Reading a nanobody interface on a helix-turn-helix regulator

A lysine in one of the target's helices is the landmark of this site, where its positively charged tip meets acidic side chains from the starting nanobody. The target is a helix-turn-helix transcriptional regulator, or possibly one domain of it. Every structure and effect described here comes from computer prediction, and none has been measured in an experiment.

Target sequence: MADEINEIGDRLRWIREARQMNQATFCRLVKIEQQAWNNYERGTRRISLDQALKVCAKTGASLDFIYRGISSALPHDLAMAIEEQQRKGARRR

Starting nanobody: QVQLQESGGGLVQPGGSLRLSCAASGRLSSNDDSSWFRQAPGKEREFVAVALGDDKIAFYADSVQGRFTVSRDDAKNTVYLQMNSLKPEDTAVYYCAIHEAFYGGRSVFYWGQGTQVTVSA

Backbone model:
Amino acid sequence: MADEINEIGDRLRWIREARQMNQATFCRLVKIEQQAWNNYERGTRRISLDQALKVCAKTGASLDFIYRGISSALPHDLAMAIEEQQRKGARRR
Amino acid sequence: QVQLQESGGGLVQPGGSLRLSCAASGRLSSNDDSSWFRQAPGKEREFVAVALGDDKIAFYADSVQGRFTVSRDDAKNTVYLQMNSLKPEDTAVYYCAIHEAFYGGRSVFYWGQGTQVTVSA
Repeated sequence: MADEINEIGDRLRWIREARQMNQATFCRLVKIEQQAWNNYERGTRRISLDQALKVCAKTGASLDFIYRGISSALPHDLAMAIEEQQRKGARRR
Repeated sequence: QVQLQESGGGLVQPGGSLRLSCAASGRLSSNDDSSWFRQAPGKEREFVAVALGDDKIAFYADSVQGRFTVSRDDAKNTVYLQMNSLKPEDTAVYYCAIHEAFYGGRSVFYWGQGTQVTVSA
């Protein structure tokens, strides 16, 4: 059974992949240290609120999506791109 | 609604230079991020460069760092990509993209139609 932190990490990865950026480039965009970001994506550390807000500011993602998986407040273009990444991720898992 | 049109692509020899332009038909906000992506045949679209609107910083993919420069002319509603020291690996269709950074509101992403750059050995 996937734990909550792993699910948060998957959604963070999908947000980054929807922007078509590797971790190094994305971390420069959102101003998060790359090692911390890698820990967030891998589910080894829960992203903090202040770091999640940096992601929201640059991507249009919502805190509800990041922490709870609720997509209803996502901007249309982001929601479409994330749905595509979810389909790819389902094949990988 | 914004429409983007790239221009300035073409055929160039290795070591040459090109400047791509991206003209917007609608108003660009000074807070919008302006970016360039590229797609080579048989490959996924990849990030090239971005000029951040909110803090005026630009950054680049590692493969183009030091060779490419992105800039904006807000008065002309135009984004530029100066490409120097071109390599055959830079051959691709180049796309301009504009997106509004999240600011407590809507994020919108616009794409151009693309312009071909060919660097022939």

Residues are numbered sequentially along each chain, without an antibody numbering scheme. The landmark is target Lys58, which forms salt bridges with binder Asp33 in the CDR1 loop and Asp54 in CDR2. The binder's framework also takes part: Phe37 and Arg45 rest against target Gln20, and Phe47 against target Met21 and Thr25. Each substitution below is made in the binder, starting from the best design so far.

The first step is p.Phe59Trp, in CDR2, where the phenylalanine lies against target Arg28 and Leu29. Predicted affinity decreases. The model cannot place the variant with confidence, so there are no new contacts to interpret. The larger indole ring may fit poorly against this helix, and the starting design stays.

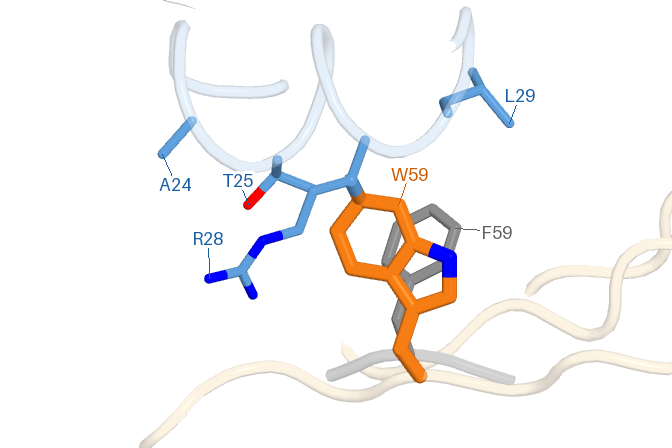
The p.Phe59Trp site with target Ala24, Thr25, Arg28 and Leu29, showing the old side chain in gray, the new one in orange and target residues in blue. Each close-up shows one of several predicted models, with close polar atoms joined by dashes; the text follows the consensus of the predictions, so the two can differ.

Also in CDR2, p.Asp55His replaces an aspartate that forms a salt bridge with target Lys31. This variant is predicted to bind more weakly and is set aside. Its pose is also uncertain, but a mostly neutral histidine would plausibly be a poorer partner for lysine than a carboxylate is.

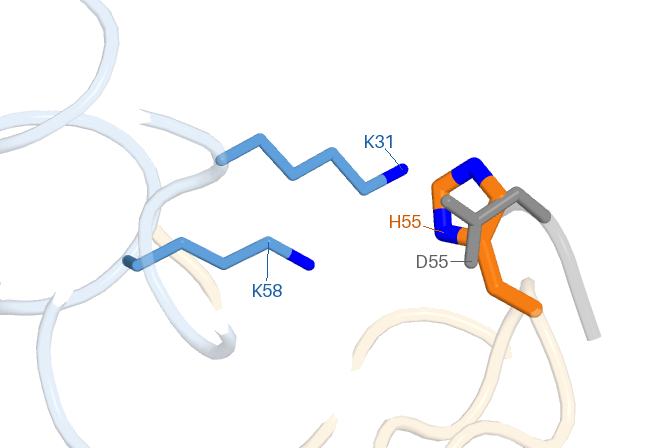
Close-up of p.Asp55His with target Lys31 and Lys58.

In CDR3, p.His99Thr changes a histidine that packs against target Arg19 and hydrogen-bonds both to it and to the backbone of Lys58. Predicted affinity increases, making this the best design so far. The threonine only grazes Lys58, so its contacts do not explain the gain. Perhaps a smaller residue eases crowding; a hydrogen bond helps only if it repays the cost of fitting its partners together and shedding their water.

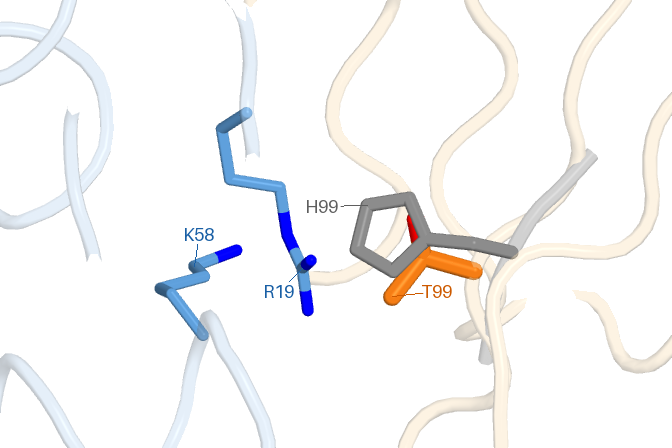
Close-up of p.His99Thr with target Arg19 and Lys58.

The next step, p.Phe109Trp, alters a CDR3 ring that lies against target Arg19. The result is a large increase in predicted affinity, and Trp109 is carried forward with Thr99. Tryptophan keeps the Arg19 contact and adds a hydrogen bond to the backbone of target Lys58. Elsewhere, binder Arg106 gains a hydrogen bond to the backbone of target Gly60 and a contact with Ser62. The indole probably suits this spot because it combines a broad face for the arginine with an NH donor that phenylalanine lacks.

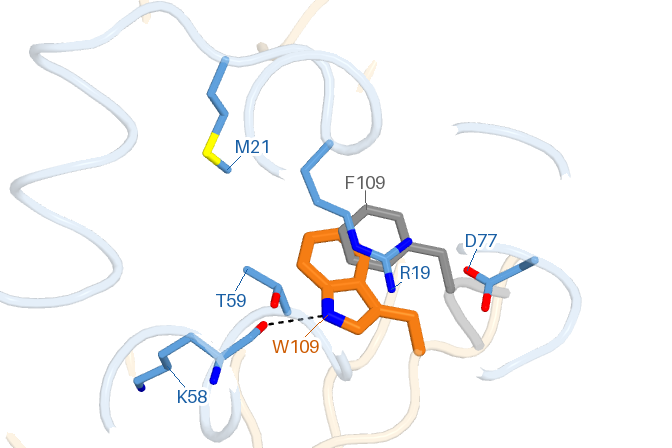
Close-up of p.Phe109Trp with target Arg19, Met21, Lys58, Thr59 and Asp77.

Substitutions are combined in p.Leu52Ile + p.Phe59Pro + p.Arg106Thr. Leu52, in CDR2, only brushes target Arg28, Leu29, Lys31 and Lys58, while Phe59 covers Thr25, Arg28 and Leu29. Arg106 touches target Cys56 and Ser62 and hydrogen-bonds to the backbone of Gly60 and Ala73. The variant is predicted to bind far more weakly and is dropped. Ile52 packs against Arg28 and Leu29, but Pro59 loses Leu29 and Thr106 hardly reaches Gly60. Hydrogen bonds also disappear between binder Phe47 and target Gln20, and from binder Gly105 and Ser107 to target Ala57. Both CDR2 and CDR3 seem disturbed, so no single substitution can be blamed.

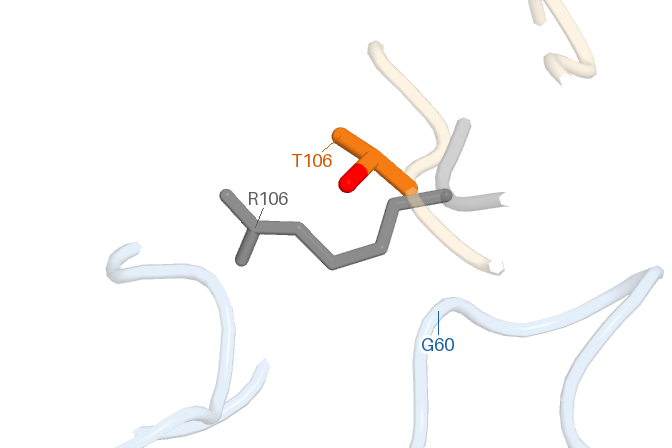
The p.Arg106Thr substitution with target Gly60, with the earlier binder superposed on the new pose.

With p.Ile57Thr, the change falls on a CDR2 residue that has no lasting contact with the target. Predicted affinity is essentially unchanged, and the isoleucine stays. Threonine makes no lasting contact either, which probably explains why the added polarity matters so little.

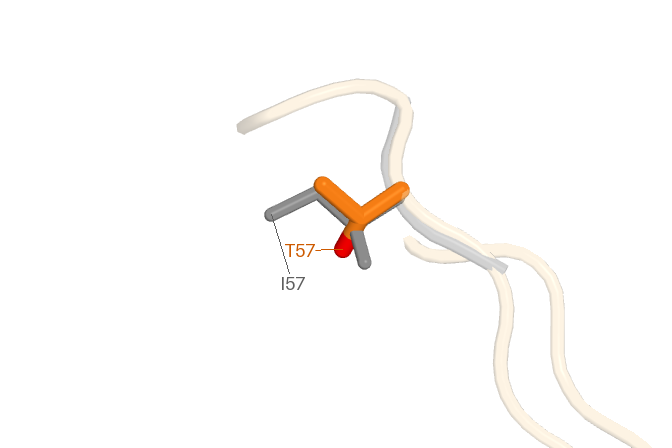
Close-up of p.Ile57Thr, with no target residue near enough to draw.

In p.Phe59Ser, a small polar side chain replaces the ring covering target Thr25, Arg28 and Leu29. Predicted affinity decreases sharply, so Phe59 remains. The nanobody adopts a different pose, in which Ser59 hydrogen-bonds to the backbone of target Gln20. The ring's nonpolar surface likely helps hold the original orientation.

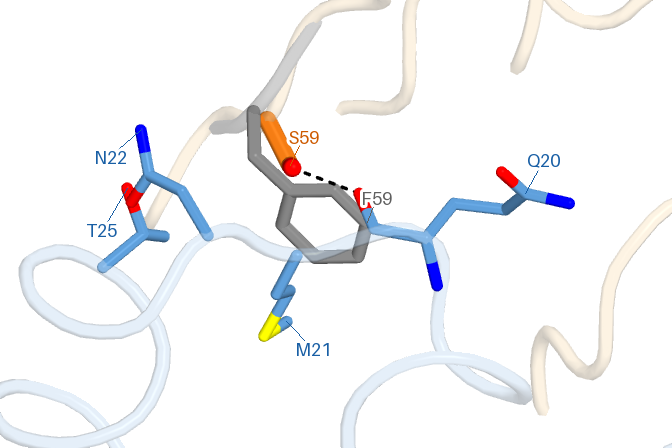
The p.Phe59Ser substitution with target Gln20, Met21, Asn22 and Thr25, with the earlier binder superposed on the new pose.

Back in CDR3, p.Ser107Ala removes a hydroxyl. The serine makes a backbone-to-backbone hydrogen bond with target Cys56 and also bonds to the backbone of Ala57, Lys58, Thr59 and Gly60. Predicted affinity stays about level, and the serine is retained. Alanine keeps the Cys56 bond and packs against Lys58 while giving up the other bonds. This suggests that a compact residue with a well-placed backbone matters more here than the hydroxyl.

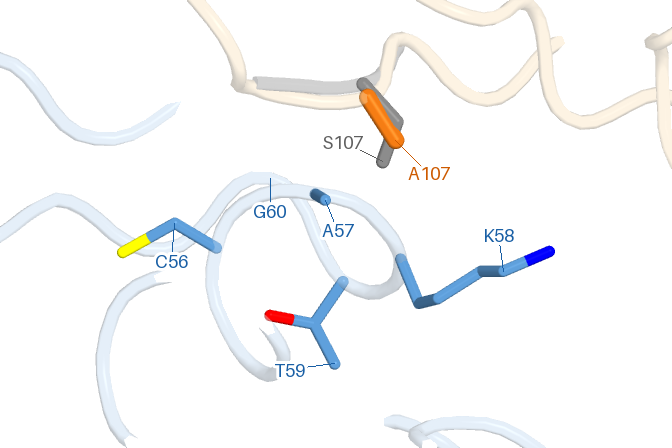
Close-up of p.Ser107Ala with target Cys56, Ala57, Lys58, Thr59 and Gly60.

The step p.Ile57Thr + p.Phe102Leu + p.Tyr103Gly joins the earlier CDR2 substitution to changes in CDR3. None of the original residues is in steady contact with the target. This design is predicted to bind more tightly and becomes the best design so far, with all three substitutions kept. The new residues make no steady contact either, but other positions adjust. Binder Ser107 now packs against target Ala57 and has a new hydrogen bond to the Cys56 backbone, and binder Val108 meets target Pro75. Meanwhile, Phe47 loses its backbone bond with target Gln20, and Arg106 lets go of Gly60 and Ser62. Since p.Ile57Thr alone was neutral, a reshaped CDR3 is a reasonable explanation, although the individual effects cannot be separated.

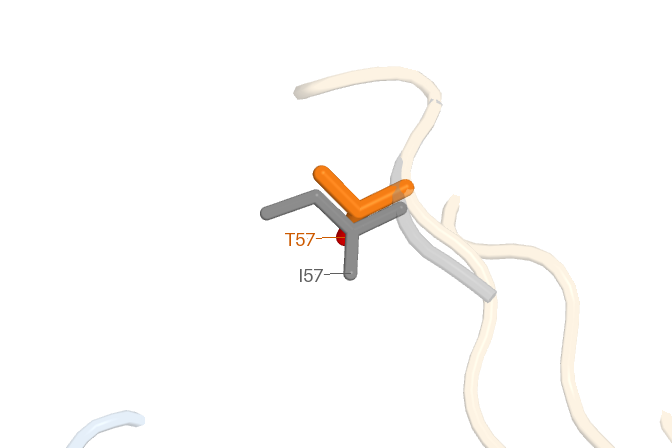
Close-up of p.Ile57Thr from the combined step, with no target residue near enough to draw.

Next comes p.Asp33Gly + p.Gly105Leu + p.Ser107Arg. Asp33 pairs with target Lys58, Gly105 bonds backbone to backbone with target Ala57, and Ser107 packs against Ala57 while bonding to the backbone of Cys56, Ala57 and Gly60. There is a large decrease in predicted affinity, and the set is discarded. In an altered pose, Gly33 has no steady partner, Leu105 touches and hydrogen-bonds to Arg19 and bonds to the Lys58 backbone, and Arg107 lies against Pro75. The lost charge, the added bulk in CDR3, or both could be responsible.

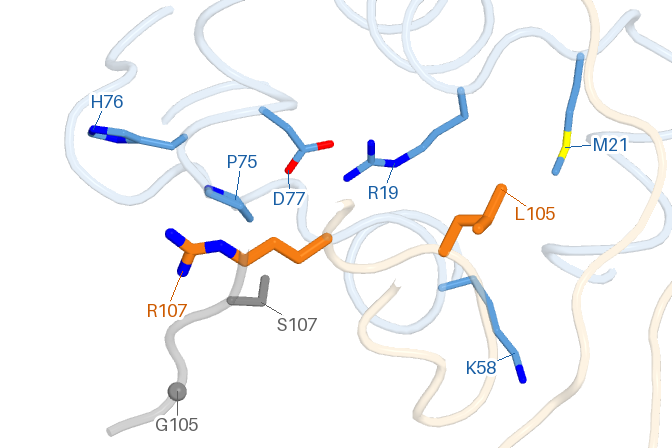
The p.Ser107Arg and p.Gly105Leu substitutions with target Arg19, Met21, Lys58, Pro75, His76 and Asp77, with the earlier binder superposed on the new pose.

A single substitution, p.Ser107Pro, changes the same serine that bonds to the backbone of target Cys56, Ala57 and Gly60. Much weaker binding is predicted, so Ser107 stays. Proline packs against Ala57, Lys58 and Gly60 without hydrogen-bonding to them. Binder Phe47 regains its bond with target Gln20, but Val108 loses target Pro75, and framework Trp111 loses its packing and hydrogen bond with target Asp77. Unlike the tolerated alanine, proline has no backbone NH and restricts the chain's geometry, which may misalign the residues that follow.

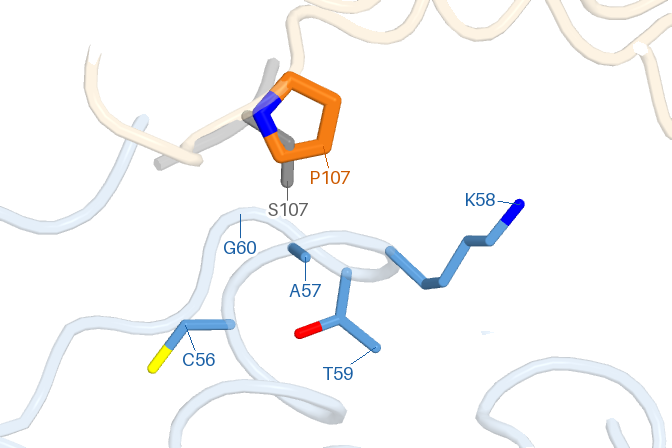
Close-up of p.Ser107Pro with target Cys56, Ala57, Lys58, Thr59 and Gly60.

The step p.Phe59Leu puts a branched hydrocarbon in place of the ring lying on target Thr25, Arg28 and Leu29. Predicted affinity decreases steeply, and the phenylalanine is kept. Leucine touches the same residues, but the framework contacts shift. Binder Phe37 and Arg45 leave target Gln20, Phe47 trades Thr25 for Gln20, and binder Glu44 comes close to the similarly charged target Glu84. Together with the tryptophan and serine results, this suggests that the phenyl ring's particular size and shape help seat the nanobody.

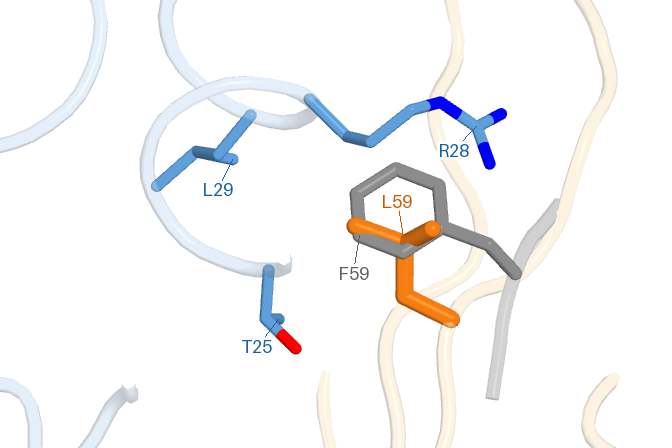
Close-up of p.Phe59Leu with target Thr25, Arg28 and Leu29.

In CDR1, p.Asp33Glu adds a methylene group to the side chain that forms a salt bridge with target Lys58. The variant is predicted to bind much more weakly and is not kept. No reliable pose emerges. Since the charge is preserved, the likely explanation is geometric: the longer side chain may not fit where aspartate does.

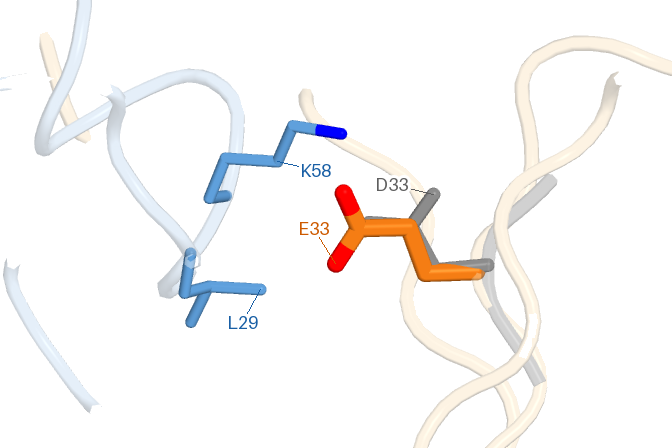
The p.Asp33Glu substitution with target Leu29 and Lys58, with the variant superposed on the earlier design's pose.

With p.Thr99Trp, a large ring replaces the threonine that lightly touches target Lys58. Predicted affinity decreases greatly, leaving Thr99 in place. Tryptophan does pack against Lys58, but binder Gly105 loses its bond to the backbone of target Ala57, and Ser107 loses its bonds to Cys56 and Ala57. Bulk here probably displaces CDR3, consistent with threonine also outperforming histidine.

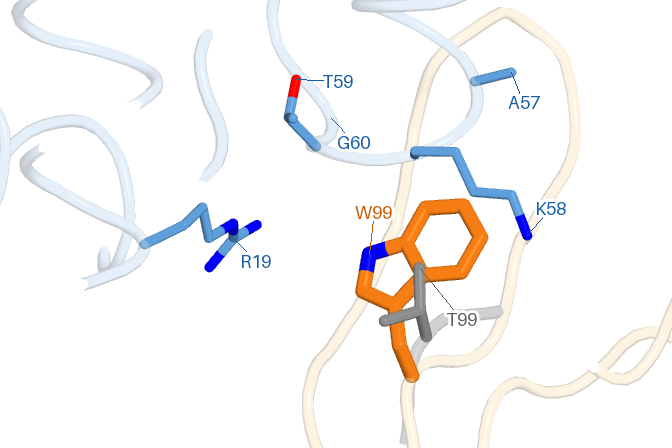
Close-up of p.Thr99Trp with target Arg19, Ala57, Lys58, Thr59 and Gly60.

Another step combines p.Asp54Trp + p.Gly105Trp + p.Trp109His. Beforehand, Asp54 pairs with target Lys58, Gly105 bonds to the Ala57 backbone, and Trp109 rests on Arg19 while bonding to the Lys58 backbone. The combination is predicted to bind far more weakly and is dropped. The nanobody settles differently, with Trp54 against target Thr59 and Gly60, Trp105 against target Trp14, Phe65 and Ser71, and His109 touching Ala18 and Gln20 and hydrogen-bonding to the latter. The new packing apparently cannot replace the anchors around Lys58, though each substitution's share is unknown.

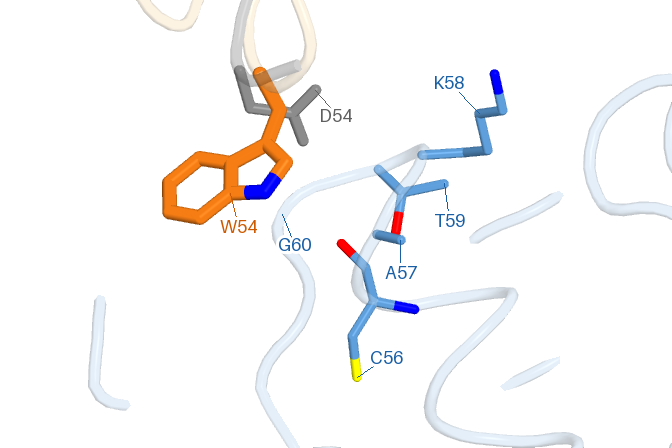
The p.Asp54Trp substitution with target Cys56, Ala57, Lys58, Thr59 and Gly60, with the earlier binder superposed on the new pose.

In p.Asp33Ser + p.Asp55Tyr + p.Val108Ile, the original residues are a salt-bridge partner of target Lys58, the partner of Lys31, and the valine against Pro75. A large decrease in predicted affinity follows, and none is kept. The pose is too uncertain to yield contacts. Removing the acids is a plausible cause, given the single substitutions at those positions, while the isoleucine's effect cannot be judged.

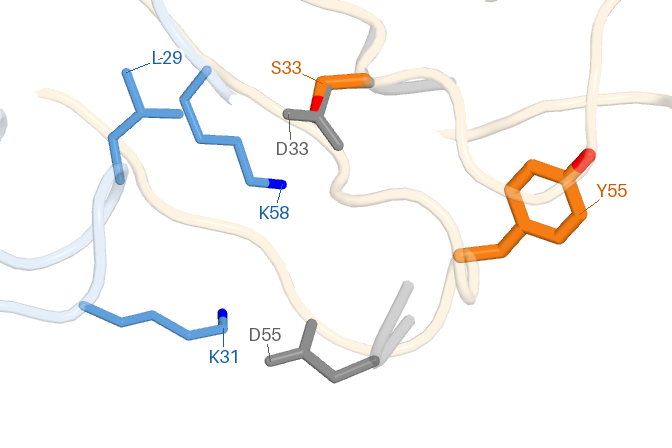
The p.Asp33Ser and p.Asp55Tyr substitutions with target Leu29, Lys31 and Lys58, with the variant superposed on the earlier design's pose.

The step p.Asp55Glu + p.Arg106Gly + p.Ser107Thr changes the aspartate paired with target Lys31, an arginine that now only skims Cys56, and the serine bonded to the backbone of Cys56, Ala57 and Gly60. Predicted affinity decreases markedly, and the set is discarded. Glu55 keeps the salt bridge and packs against Lys31, while Gly106 lightly touches Cys56 and Ala57. Thr107 packs against Ala57, Lys58 and Thr59 without the serine's hydrogen bonds. Binder Phe47 regains its Gln20 bond, but Val108 loses target Pro75 and Trp111 no longer packs against Asp77. The resemblance to p.Ser107Pro points toward a displaced CDR3, without proving which substitution causes it.

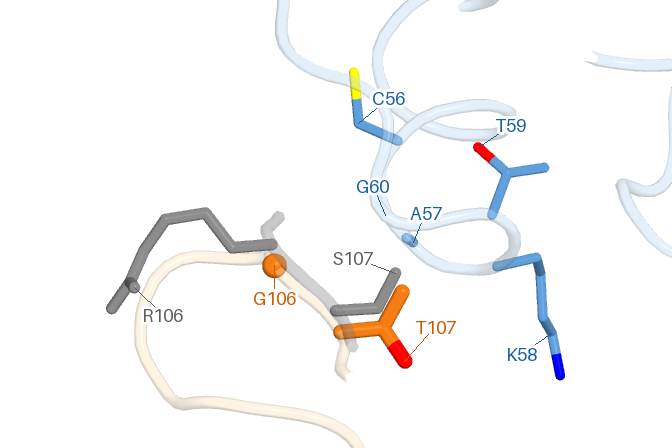
The p.Ser107Thr and p.Arg106Gly substitutions with target Cys56, Ala57, Lys58, Thr59 and Gly60.

The best design overall carries p.Ile57Thr + p.His99Thr + p.Phe102Leu + p.Tyr103Gly + p.Phe109Trp. It has a confidently modelled interface and is predicted to bind far more tightly than the starting nanobody.

Final nanobody: QVQLQESGGGLVQPGGSLRLSCAASGRLSSNDDSSWFRQAPGKEREFVAVALGDDKTAFYADSVQGRFTVSRDDAKNTVYLQMNSLKPEDTAVYYCAITEALGGGRSVWYWGQGTQVTVSA

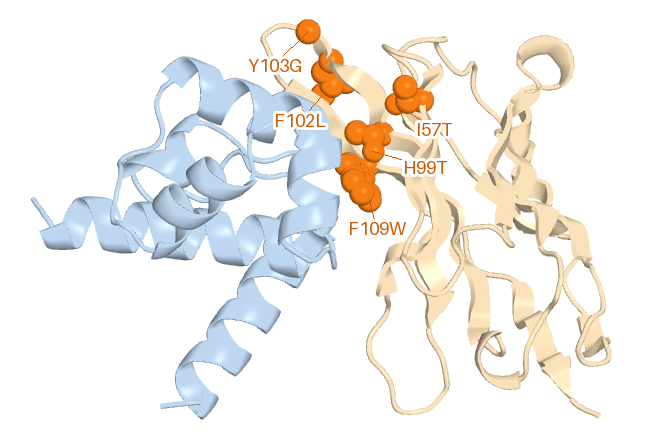
The whole final complex, with the target in pale blue, the binder in pale orange and side chains that differ from the start as orange spheres.

For this target, the predictions favor acidic partners for the lysines: binder Asp33 and Asp54 at target Lys58, and Asp55 at Lys31. Even glutamate is disfavored at position 33, whereas Asp54 is changed only in combination, so its importance is less certain. Phenylalanine is preferred at binder position 59, against target Thr25, Arg28 and Leu29, over tryptophan, leucine or serine. Tryptophan is favored at 109, where it can lie against target Arg19 and bond to the Lys58 backbone.

The predictions also favor a small residue at binder position 99 and serine or alanine at 107, leaving Gly105 and Ser107 room to meet the target backbone from Cys56 to Gly60. Around this core, binder Val108 meets target Pro75, while the framework contributes Phe37, Arg45 and Phe47 against target Gln20, Met21 and Thr25, Trp111 against Asp77, and Glu44 against Lys88. Outward-lying positions such as 57, 102 and 103 leave room for variation. The changes to avoid, on these predictions, are removing the acids, adding bulk at 99, placing proline at 107, and gaining a local contact at the expense of how CDR3 sits against the target.